The target was 5-formyltetrahydrofolate cyclo-ligase from Leptospira.

Target sequence: MKLQSRNALRTLLTLLEEREKKDLAILEFLKEITFDARKIIAYSPDKWEVKVDPKVLGWEHSGKEIYFPRIQDEKLEFILPEAWESGPFGILEPKGTKTLNFKDAEWIIVPALGYDQLGYRLGRGGGFYDRTLFEMDFTKLIGLTYEELFPASFAKEDHDIRVGTIVTEKKIYQIV

Starting minibinder: MRRVLVIDPARKARRLGVSRRELIRALNRLAERMREAAERSGRRRFRLDEVSDEELRAELREIARE

Predicted structure:
């Protein structure tokens, strides 16, 4: 069930026009949403995800602390990067001594393939975010997607997390 | 049931004569208050609600008093 939904979303994403322009528009809204925050958890995007870029967001030299995920056991830890190193399968992971408990983040920007109309997240299937953020206040989570892909249809599972805010290149949705 | 508030921030900020930052702050505060109310009630059906100018002006006035 979810495998077919993920493949359908990947197909829609490969067909999406003007993706770079849409990413920049999404980041313009995200920049304003996060303007006053000091501690943010973000992600390093792959080709299936909205391209979050701290330079575009104006986060570099802003005084904000931006933490990034690294796999630890079957969950994620969130690290303030001092350097980046290759992890398994060539994926870059942050290296640093300072970590953040996710409950102390003012915003958590989560990666996804898509979201349903109630903010439930469809990820890539590894379950790391679902296991790590199981009890997080959903109002602290922001999901990014494209208007054309939202809302997505997929079967929910008990462990699926959801986000309180969804940002597309055209609109902001607040799950109330 | 939950409400999902929706807004086109560029268009709405221009109509209300405020910056996008001011508008988004107001939207976040409105959503926060509505979430607290929804927790107490617990049973509204899902629907998309475009946020009204009046709701946003009320929040903008509250922000200005701070």
């Amino acid at each position: 069930m979810k495998l077919q939904s993920r493949n359908a979303l990947r197909t829609l994403l490969t067909l999406l026009e003007e993706r770079e322009k849409k990413d920049l528009a999404i980041l313009e809204f995200l920049k304003e949403i996060t303007f006053d925050a000091r501690k943010i958890i973000a992600y390093s995007p792959d080709k299936w995800e909205v391209k979050v870029d701290p330079k575009v967001l104006g986060w570099e030299h802003s005084g904000k602390e931006i933490y990034f995920p690294r796999i630890q056991d079957e969950k994620l830890e969130f690290i303030l990067p001092e350097a980046w190193e290759s992890g398994p399968f060539g994926i870059l992971e942050p290296k640093g001594t300072k970590t953040l408990n996710f409950k102390d983040a003012e915003w958590i920007i989560v990666p996804a393939l898509g979201y349903d109309q109630l903010g439930y997240r469809l990820g890539r299937g590894g379950g790391f975010y679902d296991r790590t953020l199981f009890e997080m206040d959903f109002t602290k989570l922001i999901g990014l997607t494209y208007e054309e892909l939202f809302p997505a249809s997929f079967a929910k599972e008990d462990h699926d997390i959801r986000v309180g805010t969804i940002v597309t290149e055209k609109k902001i949705y607040q799950i109330v | 049931m939950r409400r999902v508030l929706v807004i086109d921030p560029a268009r709405k900020a221009r109509r209300l004569g405020v910056s996008r930052r001011e508008l988004i702050r107001a939207l976040n505060r409105l959503a926060e208050r509505m979430r607290e109310a929804a927790e107490r009630s617990g049973r509204r059906r899902f629907r998309l609600d475009e946020v009204s100018d009046e709701e946003l002006r009320a929040e903008l006035r509250e922000i200005a008093r701070e």

No experimental measurements were used; all structures and binding effects were computational predictions.

## Mutant 1

With glutamine in place of the binder's Arg2 and Arg25, and lysine in place of Arg20, predicted binding stayed about level. Gln2 replaced a like-charge approach to target Arg162 with a hydrogen bond, and Lys20 kept the salt bridge to target Glu28. However, Gln25 gave up the bridge to target Asp36, and binder Leu48 left target Tyr173. Gains and losses may have cancelled, and the starting design remained the incumbent.

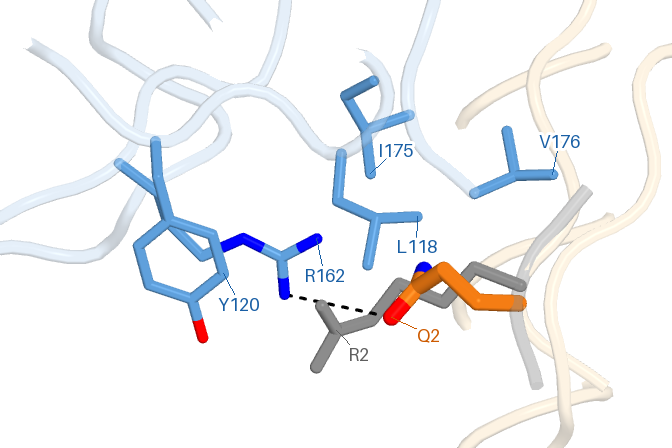
Gln2 (orange) in place of arginine (gray), with target residues in blue, including Leu118, Arg162 and Ile175. Dashes in these pictures mark polar contacts in a single prediction; the description keeps to bonds found in a majority of the models.

## Mutant 2

Against the incumbent, valine in place of Arg2 and glutamate in place of Leu5 were predicted to make a poorer binder. No reliable pose emerged. Leu5 had paired its backbone with target Gln174 and rested against target Val176, a greasy contact that a charged side chain would probably serve badly.

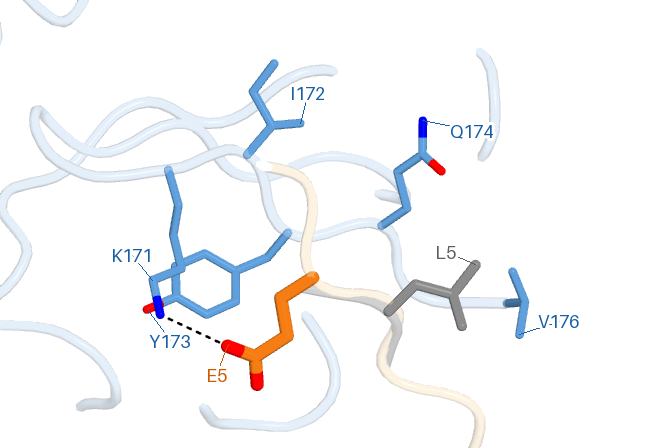
Glutamate in place of Leu5, near target Gln174 and Val176.

## Mutant 3

With asparagine in place of both Arg2 and Leu5, and leucine in place of Arg21, predicted affinity moved downward. The pose was uncertain, but leucine could not reproduce Arg21's salt bridge to target Glu32, and asparagine generally suits strands poorly.

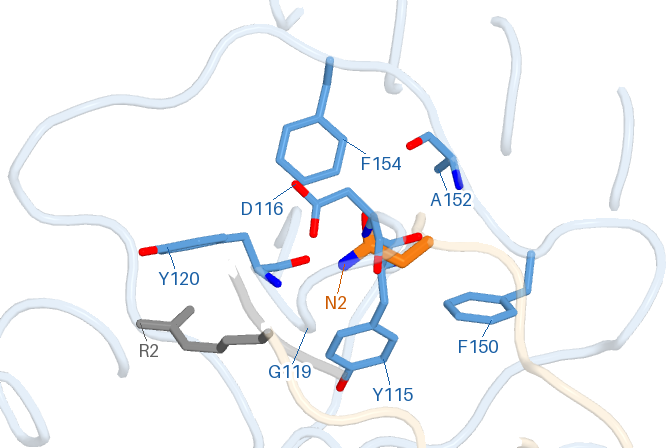
Asparagine in place of Arg2, overlaid on the incumbent's pose near target Tyr115, Asp116 and Tyr120.

## Mutant 4

Here glutamate in place of Asp8 and phenylalanine in place of Leu27 raised predicted binding, giving a new incumbent. Phe27, on the second helix, met target Ile172 and Gln174 as leucine had, perhaps covering them more fully. The longer Glu8 grazed target Lys171 as well as Lys170. Either mutation could have helped.

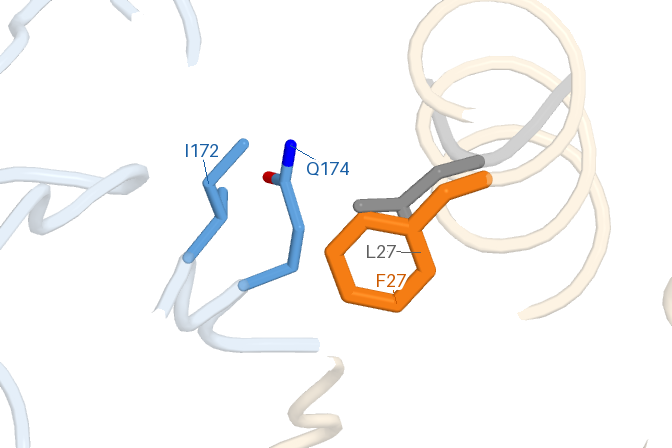
Phenylalanine in place of Leu27, beside target Ile172 and Gln174.

## Mutant 5

The mutant with methionine in place of Arg21 and glutamate in place of Arg35 performed far worse than the incumbent in prediction, and lacked a dependable pose. Arg35 had hydrogen-bonded to target Gln174 and the backbones of target Gly164 and Ile175. Glutamate's side chain could not donate such bonds, nor could methionine form a salt bridge with target Glu32.

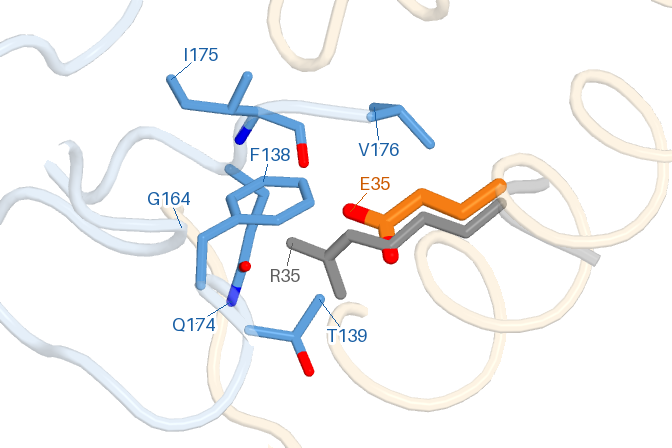
Glutamate in place of Arg35, overlaid on the incumbent's pose near target Gly164, Gln174 and Ile175.

## Mutant 6

When it came to lysine in place of both Val6 and Arg21, predicted binding got much worse. The mutant could not be placed with confidence. Val6, on the first strand, had lain against target Lys171 and Tyr173, so lysine there may have brought like charges together.

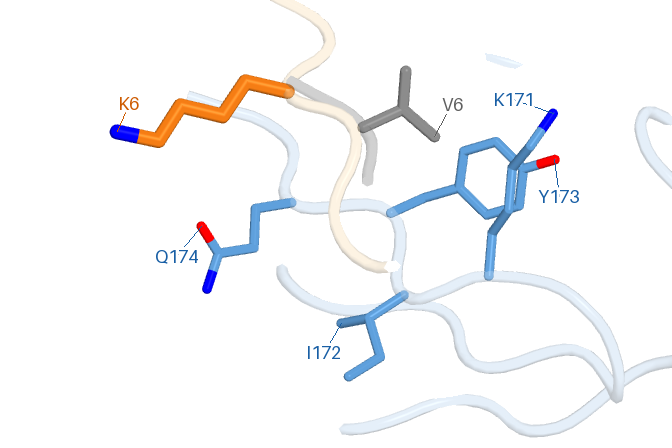
Lysine in place of Val6, near target Lys171 and Tyr173.

## Mutant 7

Aspartate in place of Val4 and tyrosine in place of Val6 were predicted to leave a far poorer binder, with no settled pose. Both valines had touched target Tyr173. Their compact, branched side chains suit strands, whereas charge or bulk may have disturbed this packing.

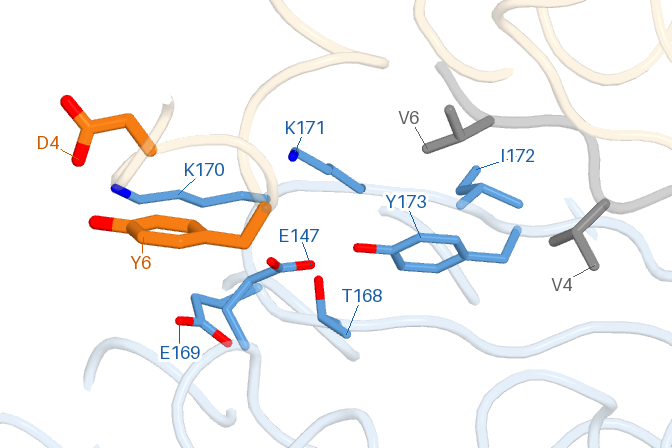
Asp4 and Tyr6 in place of valines, overlaid on the incumbent's pose near target Lys171 and Tyr173.

## Mutant 8

With leucine in place of Arg20 and phenylalanine in place of Ile24, computed affinity fell. Arg20 had only brushed target Glu28 and Phe29, while Ile24 had nestled against target Glu32, Ile33 and Ile172. Without a trustworthy pose, the contacts could not show which mutation hurt.

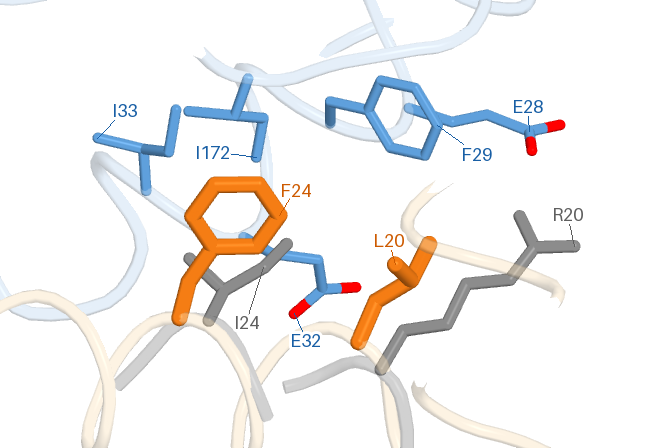
Leu20 and Phe24 in place of arginine and isoleucine, overlaid on the incumbent's pose near target Glu28, Phe29 and Glu32.

## Mutant 9

Here arginine in place of Leu5 and phenylalanine in place of Arg21 sharply lowered predicted binding. The binder's position was unresolved. As in mutant 3, a polar side chain replaced the leucine facing target Val176 and the charge pairing with target Glu32 disappeared, leaving two plausible causes.

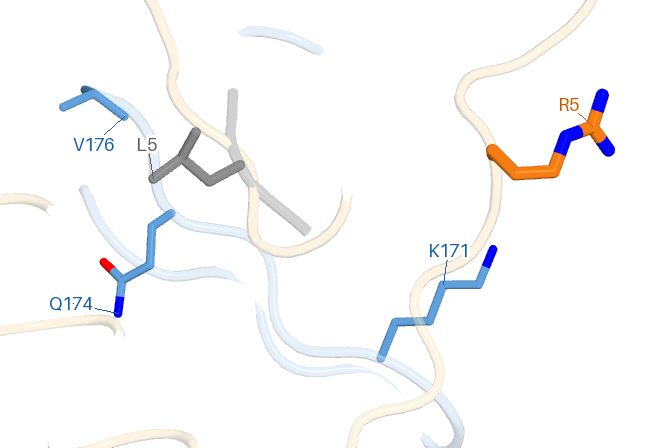
Arginine in place of Leu5, overlaid on the incumbent's pose near target Gln174 and Val176.

## Mutant 10

The form with leucine in place of Arg3, methionine in place of Ile7 and glutamine in place of Pro9 was predicted to fall far short of the incumbent. No convincing pose was found. Arg3 and Ile7 had bonded to the target through their backbones, which the replacements could in principle still do. Pro9 had fitted against target Phe29, Lys171 and Ile172, so losing its rigid, nonpolar ring was one possible cause.

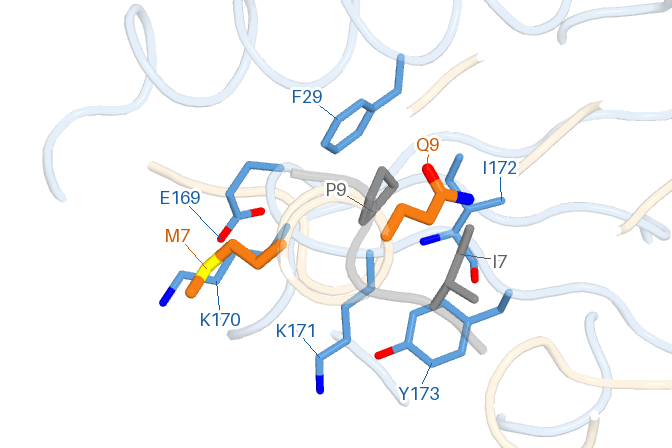
Met7 and Gln9 in place of isoleucine and proline, overlaid on the incumbent's pose near target Phe29 and Ile172.

## Mutant 11

With glycine in place of Arg2 and phenylalanine in place of Ile24, predicted binding got better, and both mutations were kept. Phe24 retained isoleucine's contacts and reached the ring of target Phe29, while Gly2 removed the positive charge near target Arg162. Binder Arg25 regained its bridge to target Asp36, though binder Arg21 lost its packing against target Glu32. In hindsight, Leu20 looked the likelier problem in mutant 8.

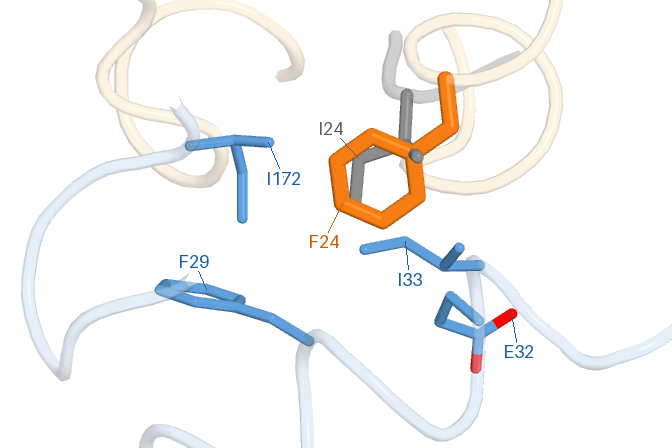
Phenylalanine in place of Ile24, among target Phe29, Glu32, Ile33 and Ile172.

## Mutant 12

Against the incumbent, valine in place of Ile7, leucine in place of Arg20 and proline in place of Phe46 were predicted to give a much poorer binder. Its pose was unreliable. Leu20 removed a positive charge beside target Glu32, and Pro46 removed a ring that had covered target Gln117 and Leu118; either might have mattered.

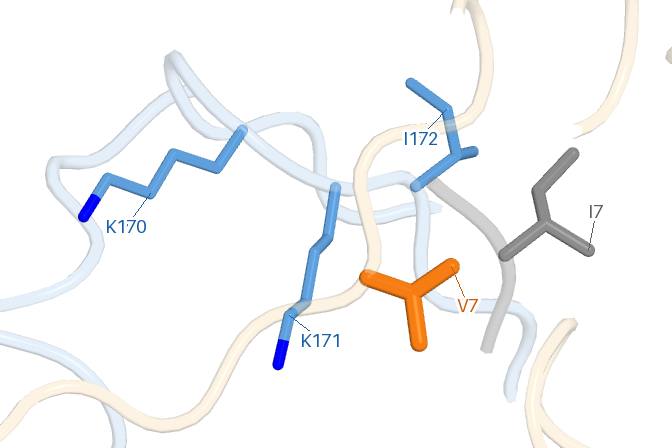
Valine in place of Ile7, overlaid on the incumbent's pose near target Lys171 and Ile172.

## Mutant 13

With serine in place of Met1, valine in place of Ile7 and threonine in place of Ser52, predicted affinity rose, making this the incumbent. Val7 kept the backbone bond to target Ile172 but no longer packed against it. Ser1 merely skimmed target Leu118, and Thr52 made no lasting contact. These contacts did not explain the gain.

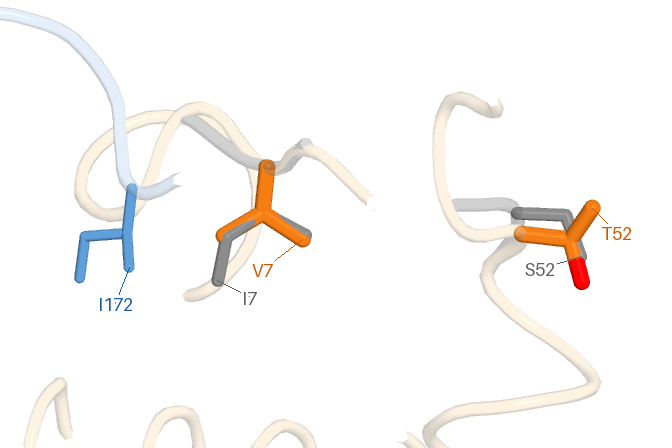
Val7 and Thr52 in place of isoleucine and serine, with target Ile172.

## Mutant 14

Here aspartate in place of Glu8 and leucine in place of Arg20 greatly lowered predicted binding and left the pose in doubt. Arg20 had formed a salt bridge with target Glu28 in the incumbent. Every mutant carrying Leu20 had lost ground, suggesting that this acidic stretch of target helix preferred a positive partner, although shortening Glu8 may also have contributed.

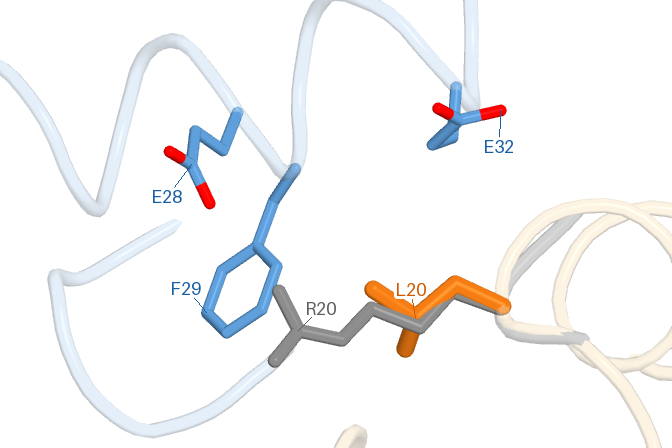
Leucine in place of Arg20, overlaid on the incumbent's pose near target Glu28, Phe29 and Glu32.

## Mutant 15

The mutant with lysine in place of Arg3 and proline in place of Phe46 was computed to perform far worse than the incumbent. Lys3 kept the backbone bond to target Val176 and added packing there. Pro46 lost contact with target Gln117 and Leu118, and may also have strained the binder's loop.

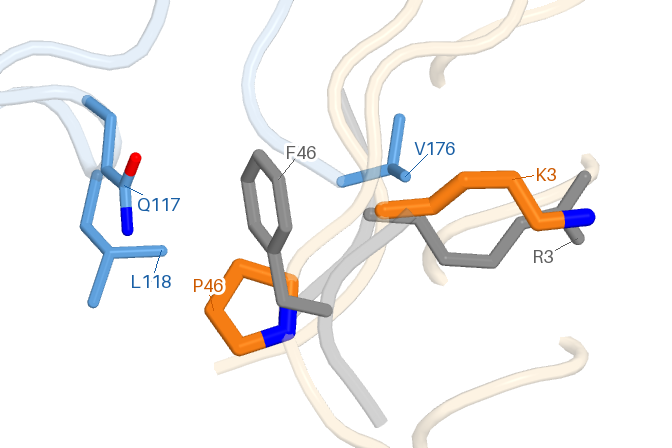
Lys3 and Pro46 in place of arginine and phenylalanine, with target Gln117, Leu118 and Val176.

## Mutant 16

When it came to lysine in place of Arg3 and glycine in place of Arg47, predicted binding got far better, and both mutations were adopted. Lys3 again packed against target Val176, pointing to Pro46 as the trouble in mutant 15. Position 47 had no stable target contact before or after, and binder Arg35 lost its bond to target Gly164, so the contacts did not account for so large a gain.

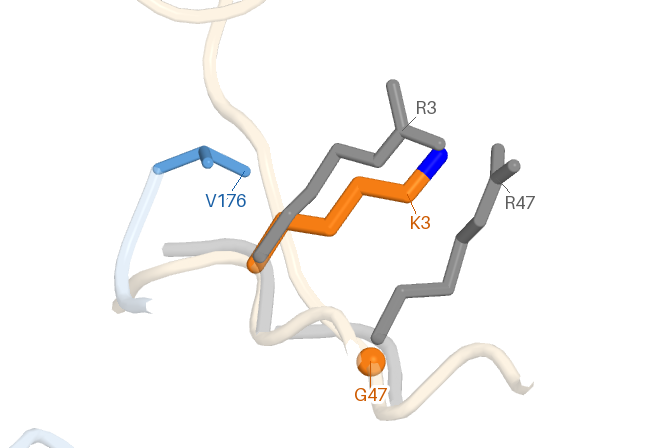
Lys3 and Gly47 in place of arginines, with target Val176.

## What the predictions favored

Mutant 16 was the best design, with a confidently modelled interface and predicted binding far above the start. It combined the mutations kept from mutants 4, 11, 13 and 16.

Final sequence: SGKVLVVEPARKARRLGVSRRELFRAFNRLAERMREAAERSGRRRFGLDEVTDEELRAELREIARE

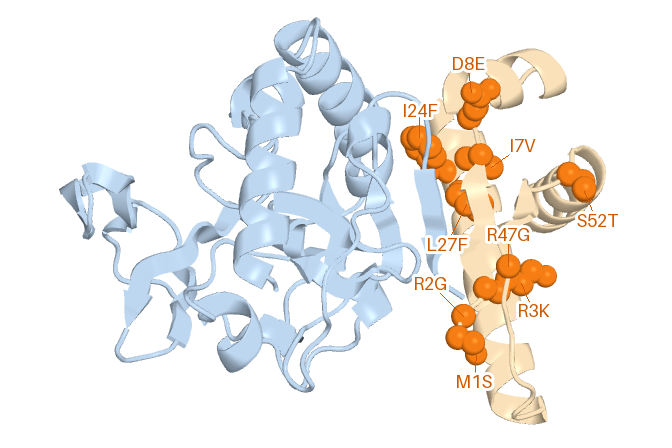
The final complex, with the target pale blue, the binder pale orange and side chains that differ from the start as orange spheres.

The predictions favored a binder strand pairing through positions 3, 5 and 7 with the backbone of target Val176, Gln174 and Ile172. Nonpolar Val4, Leu5 and Val6 supplied packing along it. Binder Pro9, Phe24 and Phe27 converged on target Ile172, with the first two also reaching target Phe29.

On the binder's second helix, the favored design had arginines at 20, 21 and 25 facing target Glu28, Glu32 and Asp36, though the last pairing seemed dispensable. Binder Asn28 and Arg35 offered hydrogen bonds to target Gln174.

The predictions disfavored mutants with polar or charged side chains at binder positions 4 to 6, leucine at 20, replacements for Arg21 or Pro9, glutamate at 35, or proline at 46. Because every mutation came paired with others, these preferences remained inferences.